Substitutions in a nanobody against a Methanosphaera flavodoxin domain

The surface this nanobody covers on the flavodoxin domain-containing protein from Methanosphaera is made of helical segments and their adjoining loops. It offers leucine, tyrosine and proline side chains to pack against, along with polar side chains and backbone groups for hydrogen bonding. Nothing here was measured: both the structures and the binding effects are computational predictions.

Target sequence: MNIEIRYYTKSGHTQKLAKAIAEELNITAKTIDKPLEKDVDILFLGSSIYGNSIDPAITKFFNNINVNIGLIVNFSTAGSIESTYEQVKELAQLYNIPISSKEFHCPGEFVGMNTGRPNNNDIENIKKFTHNFI

Starting nanobody: QVQLVESGGALVQPGGSLRLSCAASGFTYRDGANRWYRQAPGKEREWVAGINPRGNRISYEDSVEGRFTISRDDARNTVYLQMNSLKPEDTAVYYCTKIVLSPDGRHVYTYWGQGTQVTVSS

Modelled complex:
């Protein structure tokens, strides 16, 4: 089973989640500018939302996929309670890549909001979430 | 004004074949993905088949793989679903979709047709 982690983050909050997954699986998390070099059974894909549109970096990542992906599992942080799931699902459907309906989202610290998030409890929760896929 | 029109739905006997068509018009951008969905009475709409914008990534729901084939004629802006070895459980309204990416890559738009009825019964 080949499991890969890719993430996009502007503030580092989604990186905290990616590192937690990587630690739990004993693998390395990479940023989305690193291409997928071979077929992937499960891709944990992380992003953050700070507006109502898809970041072009995420769109470029999808456009450059040239391997088979068995399943995308979304994770995200945001200043609001909304996750990136719907945006990533739309892109996965556009590129005809399967995506799990189970996803992880937690708040990320943003000006005046969500101080200290992701915190240690968020890290514990995404590690538990990760075990649903192994 | 964008439009997707499905056609080809009919009543057929089990084991029969149908070809559904989905003609697209009014799209400024021709690049996009196509997907077929179906909805049987009293059930949720389910995905059936998909083809990505380049046409090189095709996939099927497990129960139809090997029996259904999605294909596309880009010159006619039409996507097809060839349905062979039809079973009563394939009875549903079939919908096509077109998924397009905005030119700036920031928005995805999904358009739906109105559906065509397929009935498989003896």
């Amino acid at each position: 089973m080949n499991i890969e982690i890719r993430y996009y983050t502007k503030s580092g909050h989604t990186q905290k989640l990616a590192k937690a997954i990587a630690e739990e699986l004993n693998i390395t998390a990479k940023t989305i500018d690193k291409p997928l070099e071979k077929d992937v059974d499960i891709l944990f894909l992380g992003s953050s939302i700070y507006g109502n549109s898809i970041d072009p970096a995420i769109t470029k990542f999808f456009n450059n996929i040239n391997v088979n992906i068995g399943l995308i599992v979304n994770f995200s942080t945001a200043g609001s309670i909304e996750s990136t799931y719907e945006q990533v699902k739309e892109l996965a459907q556009l590129y005809n890549i399967p995506i799990s309906s189970k996803e992880f989202h937690c708040p990320g610290e943003f000006v005046g909001m969500n101080t200290g998030r992701p915190n240690n409890n968020d890290i514990e929760n995404i590690k538990k979430f990760t075990h649903n896929f192994i | 004004q964008v439009q997707l029109v499905e056609s080809g739905g009919a009543l057929v006997q089990p084991g029969g074949s149908l070809r559904l068509s989905c003609a697209a018009s009014g799209f400024t951008y021709r690049d996009g993905a196509n997907r077929w969905y179906r909805q049987a009475p009293g059930k949720e709409r389910e995905w059936v088949a998909g083809i990505n914008p380049r046409g090189n990534r095709i996939s099927y729901e497990d129960s139809v793989e090997g029996r259904f084939t999605i294909s596309r004629d880009d010159a006619r802006n039409t996507v097809y679903l060839q349905m062979n070895s039809l079973k009563p459980e394939d009875t549903a309204v079939y919908y096509c979709t077109k998924i397009v990416l905005s030119p700036d890559g920031r928005h995805v738009y999904t358009y739906w047709g109105q559906g065509t009825q397929v009935t498989v019964s003896s």

Numbering runs sequentially along each chain, with no antibody scheme. Every substitution is in the nanobody, and each variant is built on and compared with the reference, meaning the best design so far.

1. D104Q changes a CDR3 aspartate that only grazes target P56. The substitution is predicted to reduce affinity sharply, and the variant has no reliable bound pose. So slight a contact does not explain the loss, though the aspartate may help shape its own loop.

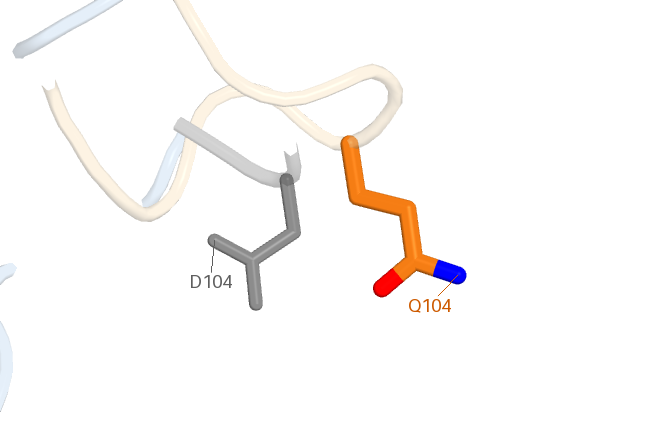
D104Q, with the old side chain gray and the new one orange; target residues, blue in these close-ups, are too distant to appear here. These views use one predicted model apiece and draw its polar contacts as dashes; the text follows the consensus of the predictions, so the two can differ.

2. R106Y replaces a CDR3 arginine that lies against target P56 and forms a backbone-to-backbone hydrogen bond with target I54. The modelled complex is strongly destabilized. No convincing pose emerges, which suggests that a rigid ring cannot stand in for the flexible, charged arginine.

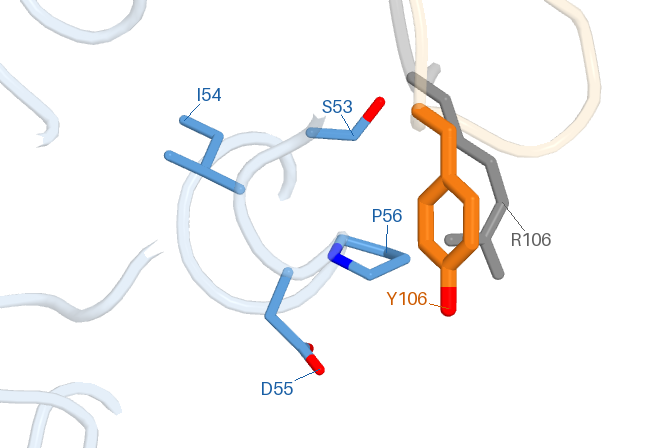
R106Y beside target S53, I54, D55 and P56.

3. R35T shortens a CDR1 residue that packs against target Q93 and hydrogen-bonds to target N96. In this binder, it is a major setback for predicted binding. The nanobody cannot be placed with confidence, and threonine is probably too short to reach either partner.

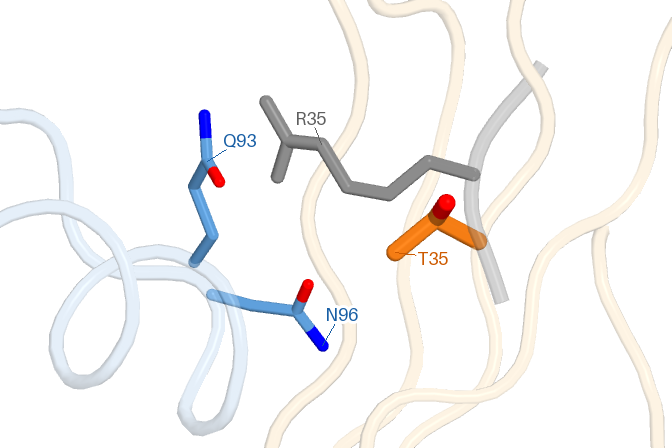
R35T with target Q93 and N96.

4. V108Y enlarges a CDR3 valine resting on the target's helical E90 and L91. Computed affinity falls steeply. There is no dependable pose to inspect, but a tyrosine ring plausibly needs more room than the helix leaves.

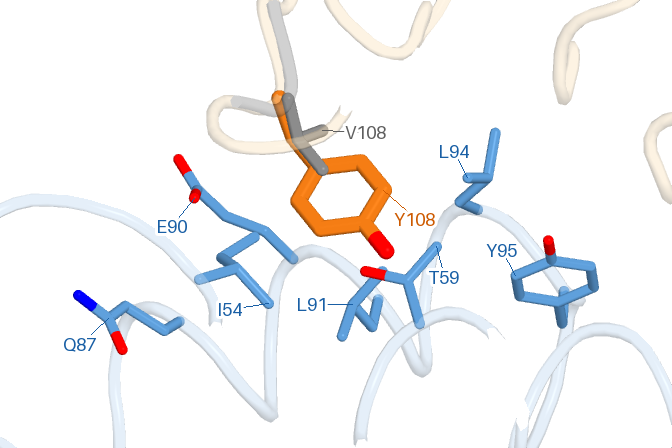
V108Y laid onto the reference pose, with target residues including E90, L91, L94 and Y95.

5. G32S adds a small polar side chain at a CDR1 position with no persistent target contact. The predicted outcome is a more stable complex. Serine makes no lasting contact either, so the gain may be indirect, perhaps through a less flexible CDR1. G32S is carried forward in the new reference.

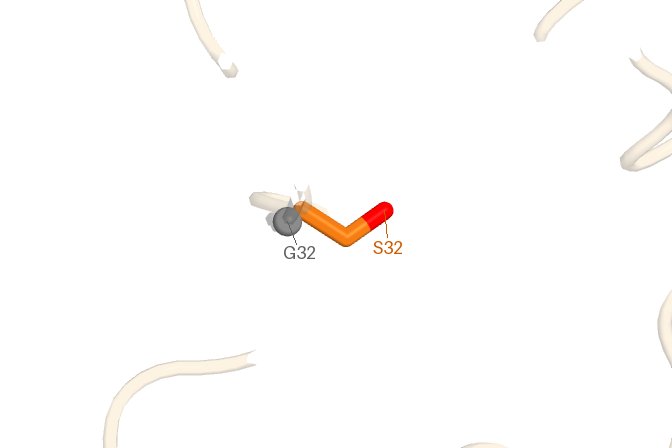
G32S, with no target residue near enough to be drawn.

6. A33V puts a branched side chain in place of the CDR1 alanine that touches target L94. For modelled binding, this is a large step backward. No trustworthy pose remains, possibly because the added methyl groups crowd a closely fitting spot.

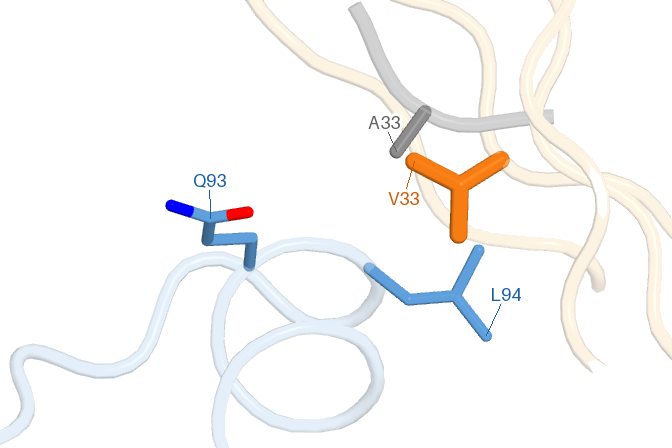
A33V next to target Q93 and L94.

7. R57Y alters a CDR2 arginine that hydrogen-bonds to the backbone of target V67 and Y95. It also packs against target N96 and I97, and its own backbone bonds to N96. The substitution greatly lowers predicted affinity. The pose becomes uncertain, and tyrosine presumably cannot reproduce the way arginine bridges separate stretches of target backbone.

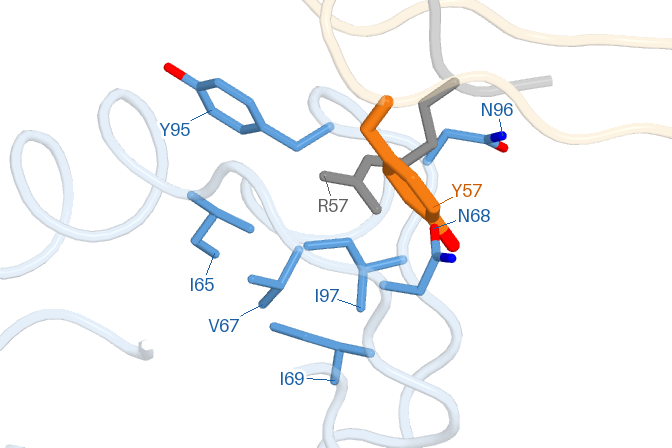
R57Y among target residues including V67, Y95, N96 and I97.

8. I99W swaps the CDR3 isoleucine lying on target Q93 and L94 for tryptophan. The computed complex is far less stable. It has no well-defined arrangement, and the likeliest reading is that the indole is too bulky for this part of the helix.

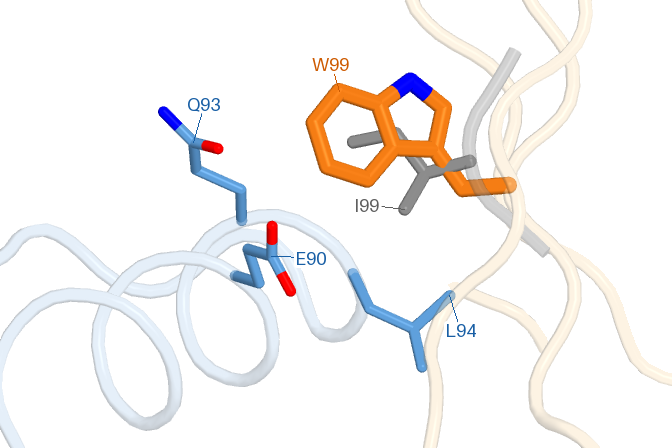
I99W with target E90, Q93 and L94.

9. R57I puts a branched hydrocarbon where arginine bonds to the backbone of target V67 and Y95. Introduced into the reference, it is expected to set binding back badly. No reliable pose is found, consistent with a need for side-chain hydrogen bonds that isoleucine cannot make.

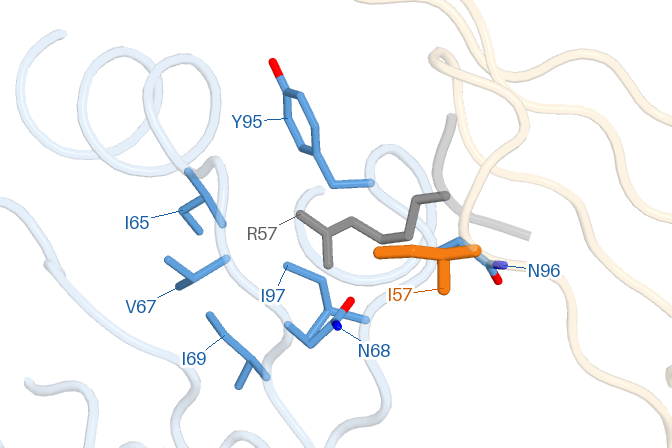
R57I near target V67, N68, Y95, N96 and I97.

10. R106Y now comes on the G32S background, where the arginine still meets target I54 and P56. Predicted affinity again drops heavily. The placement is again uncertain, so the serine in CDR1 apparently does not compensate for this change in CDR3.

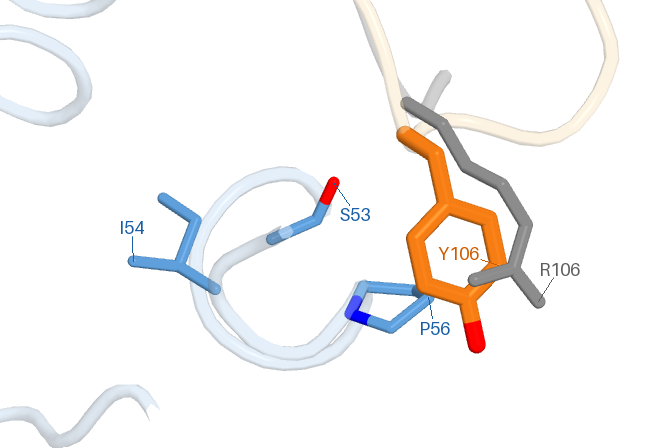
R106Y with target S53, I54 and P56.

11. R57V trades the arginine spanning target V67, Y95, N96 and I97 for a short hydrophobic residue. The result is a much less stable modelled complex. Valine keeps the backbone hydrogen bond to N96 but loses the arginine's other contacts, while binder P53 gains packing on target Y95. This suggests that the arginine side chain supplies much of the position's value.

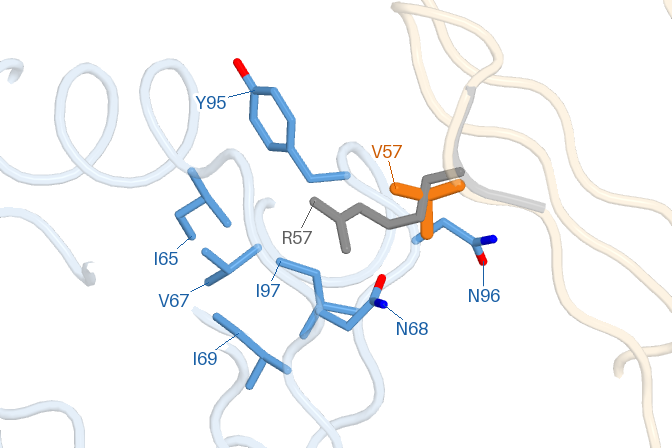
R57V and nearby target residues, including V67, Y95, N96 and I97.

12. R57L places leucine at the same position, where arginine packs against target N96 and I97. It is a severe setback for predicted binding. With no credible pose, the inference is that a greasy side chain cannot replace the polar links, even with more reach than valine.

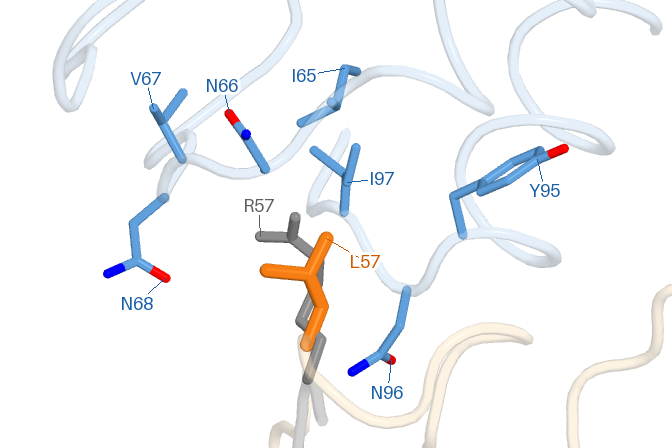
R57L near target N66, V67, Y95, N96 and I97.

13. R57K keeps the positive charge of the arginine bonded to the backbone of target V67 and Y95. The substitution cuts computed affinity sharply. The nanobody has no assured placement, so charge alone seems insufficient. Lysine is shorter and lacks the flat guanidinium group that spreads hydrogen-bond donors over a wide span.

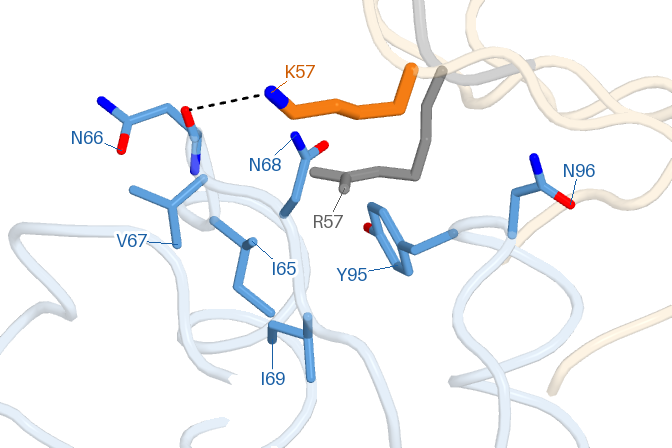
R57K near target V67, N68, Y95 and N96.

14. R106S trims the arginine that covers target P56 and pairs with the backbone of target I54. The complex is predicted to be greatly destabilized. Serine only brushes target S53 and I54, and both the packing and the hydrogen bond disappear. Taken with the tyrosine variants, this hints that arginine's side chain helps hold its backbone in position.

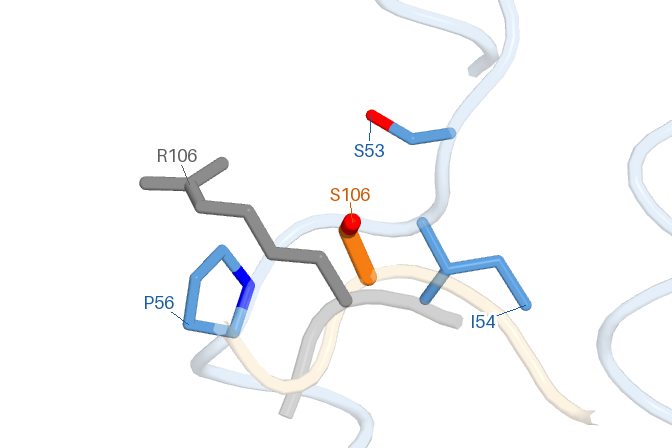
R106S beside target S53, I54 and P56.

15. A33G removes the methyl group that rests on target L94. In this binder, it is an improvement for predicted binding. Glycine scarcely reaches L94, binder P53 gains packing on target Y95, and binder R57 stops packing against target N96. Given the valine result, less bulk here may let the neighboring loops settle more favorably. A33G joins G32S in the reference.

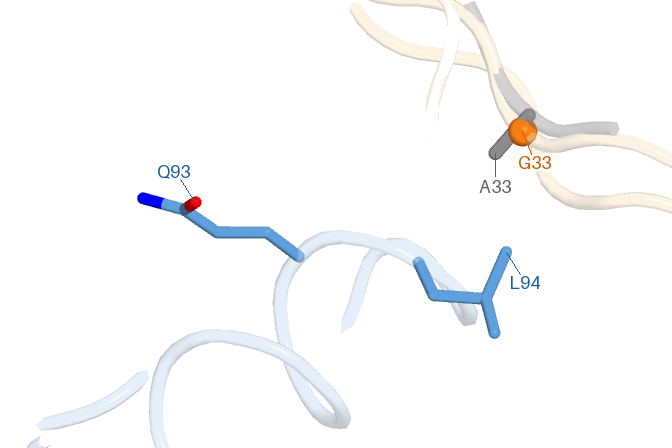
A33G next to target Q93 and L94.

16. G50H adds a ring to the CDR2 glycine whose backbone hydrogen-bonds to target N96. Modelled affinity is much reduced. No clear pose survives, probably because such a close backbone approach leaves no space for histidine.

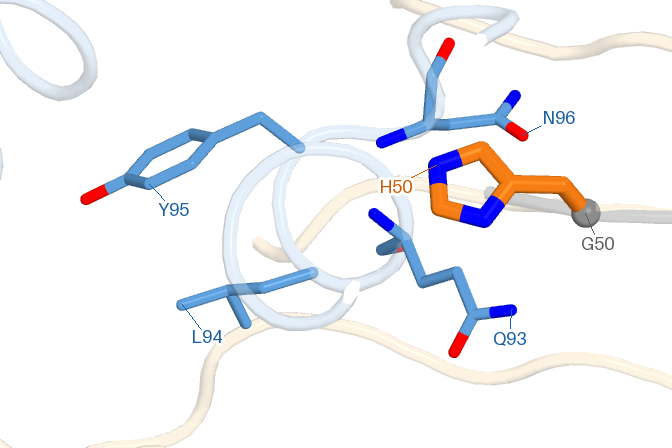
G50H laid onto the reference pose, with target Q93, L94, Y95 and N96.

17. V108Y is made on the G32S/A33G background, again replacing the valine against target E90 and L91. The computed outcome is a strongly destabilized complex. As before, the pose is unresolved, which supports a size limit that the CDR1 substitutions do not relieve.

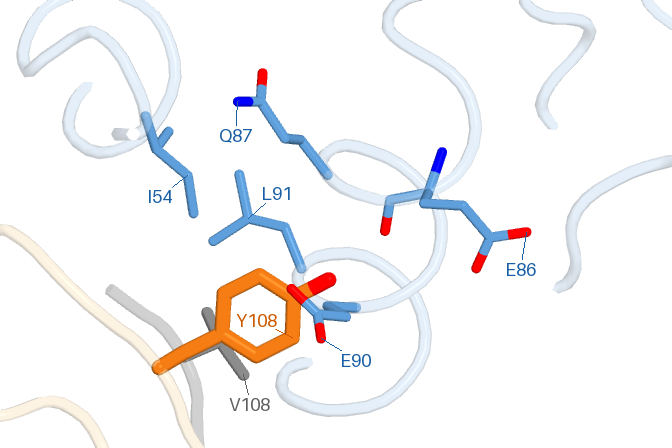
V108Y laid onto the reference pose, with target I54, E86, Q87, E90 and L91.

18. I99L exchanges the isoleucine on target Q93 and L94 for its isomer. This is a roughly neutral change for predicted binding. Leucine keeps both contacts, and binder R54 gains a hydrogen bond to the backbone of target N63 without evident benefit. Size seems to matter more than branching here, and the reference keeps isoleucine.

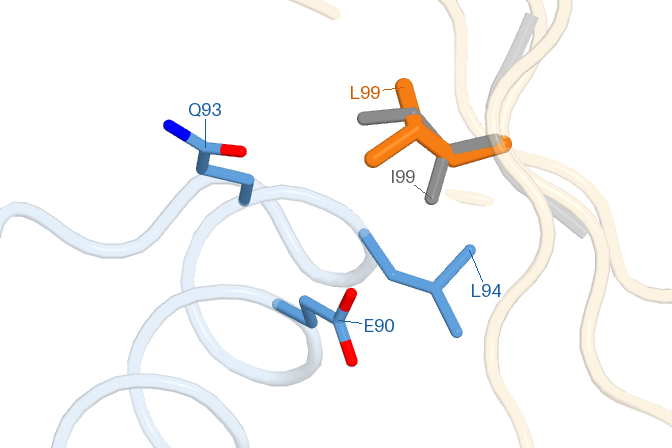
I99L with target E90, Q93 and L94.

The best design overall is G32S/A33G, which has a confidently modelled interface and is predicted to bind far better than the starting nanobody.

Final sequence: QVQLVESGGALVQPGGSLRLSCAASGFTYRDSGNRWYRQAPGKEREWVAGINPRGNRISYEDSVEGRFTISRDDARNTVYLQMNSLKPEDTAVYYCTKIVLSPDGRHVYTYWGQGTQVTVSS

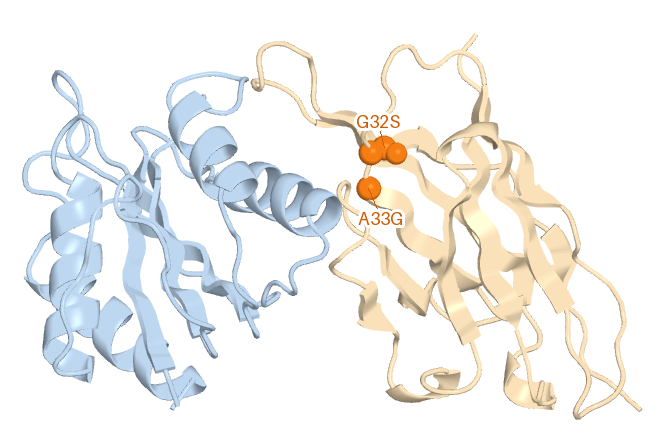
The whole final complex, with the target pale blue, the nanobody pale orange and the G32S/A33G positions as orange spheres.

For this target, the predictions favor a binder that surrounds target N96 with hydrogen bonds, here from R35, S59 and the backbones of G50 and R57. Arginine is preferred at binder position 57 over every alternative tried, lysine included, and at 35 over threonine. Along the target helix from E90 to Y95, the models favor moderate aliphatic side chains on the binder: isoleucine or leucine at 99 and valine at 108. Binder N52, P53 and L101 also pack there, though none was varied. Near target I54 and P56, the favored CDR3 keeps R106, and also D104 despite its minimal contact.

In the binder's CDR1, the predictions favor serine at 32 and glycine at 33, although neither makes a substantial target contact. They argue against replacing the interface arginines, adding bulk at 33 or 50, and putting large aromatic rings at 99 or 108.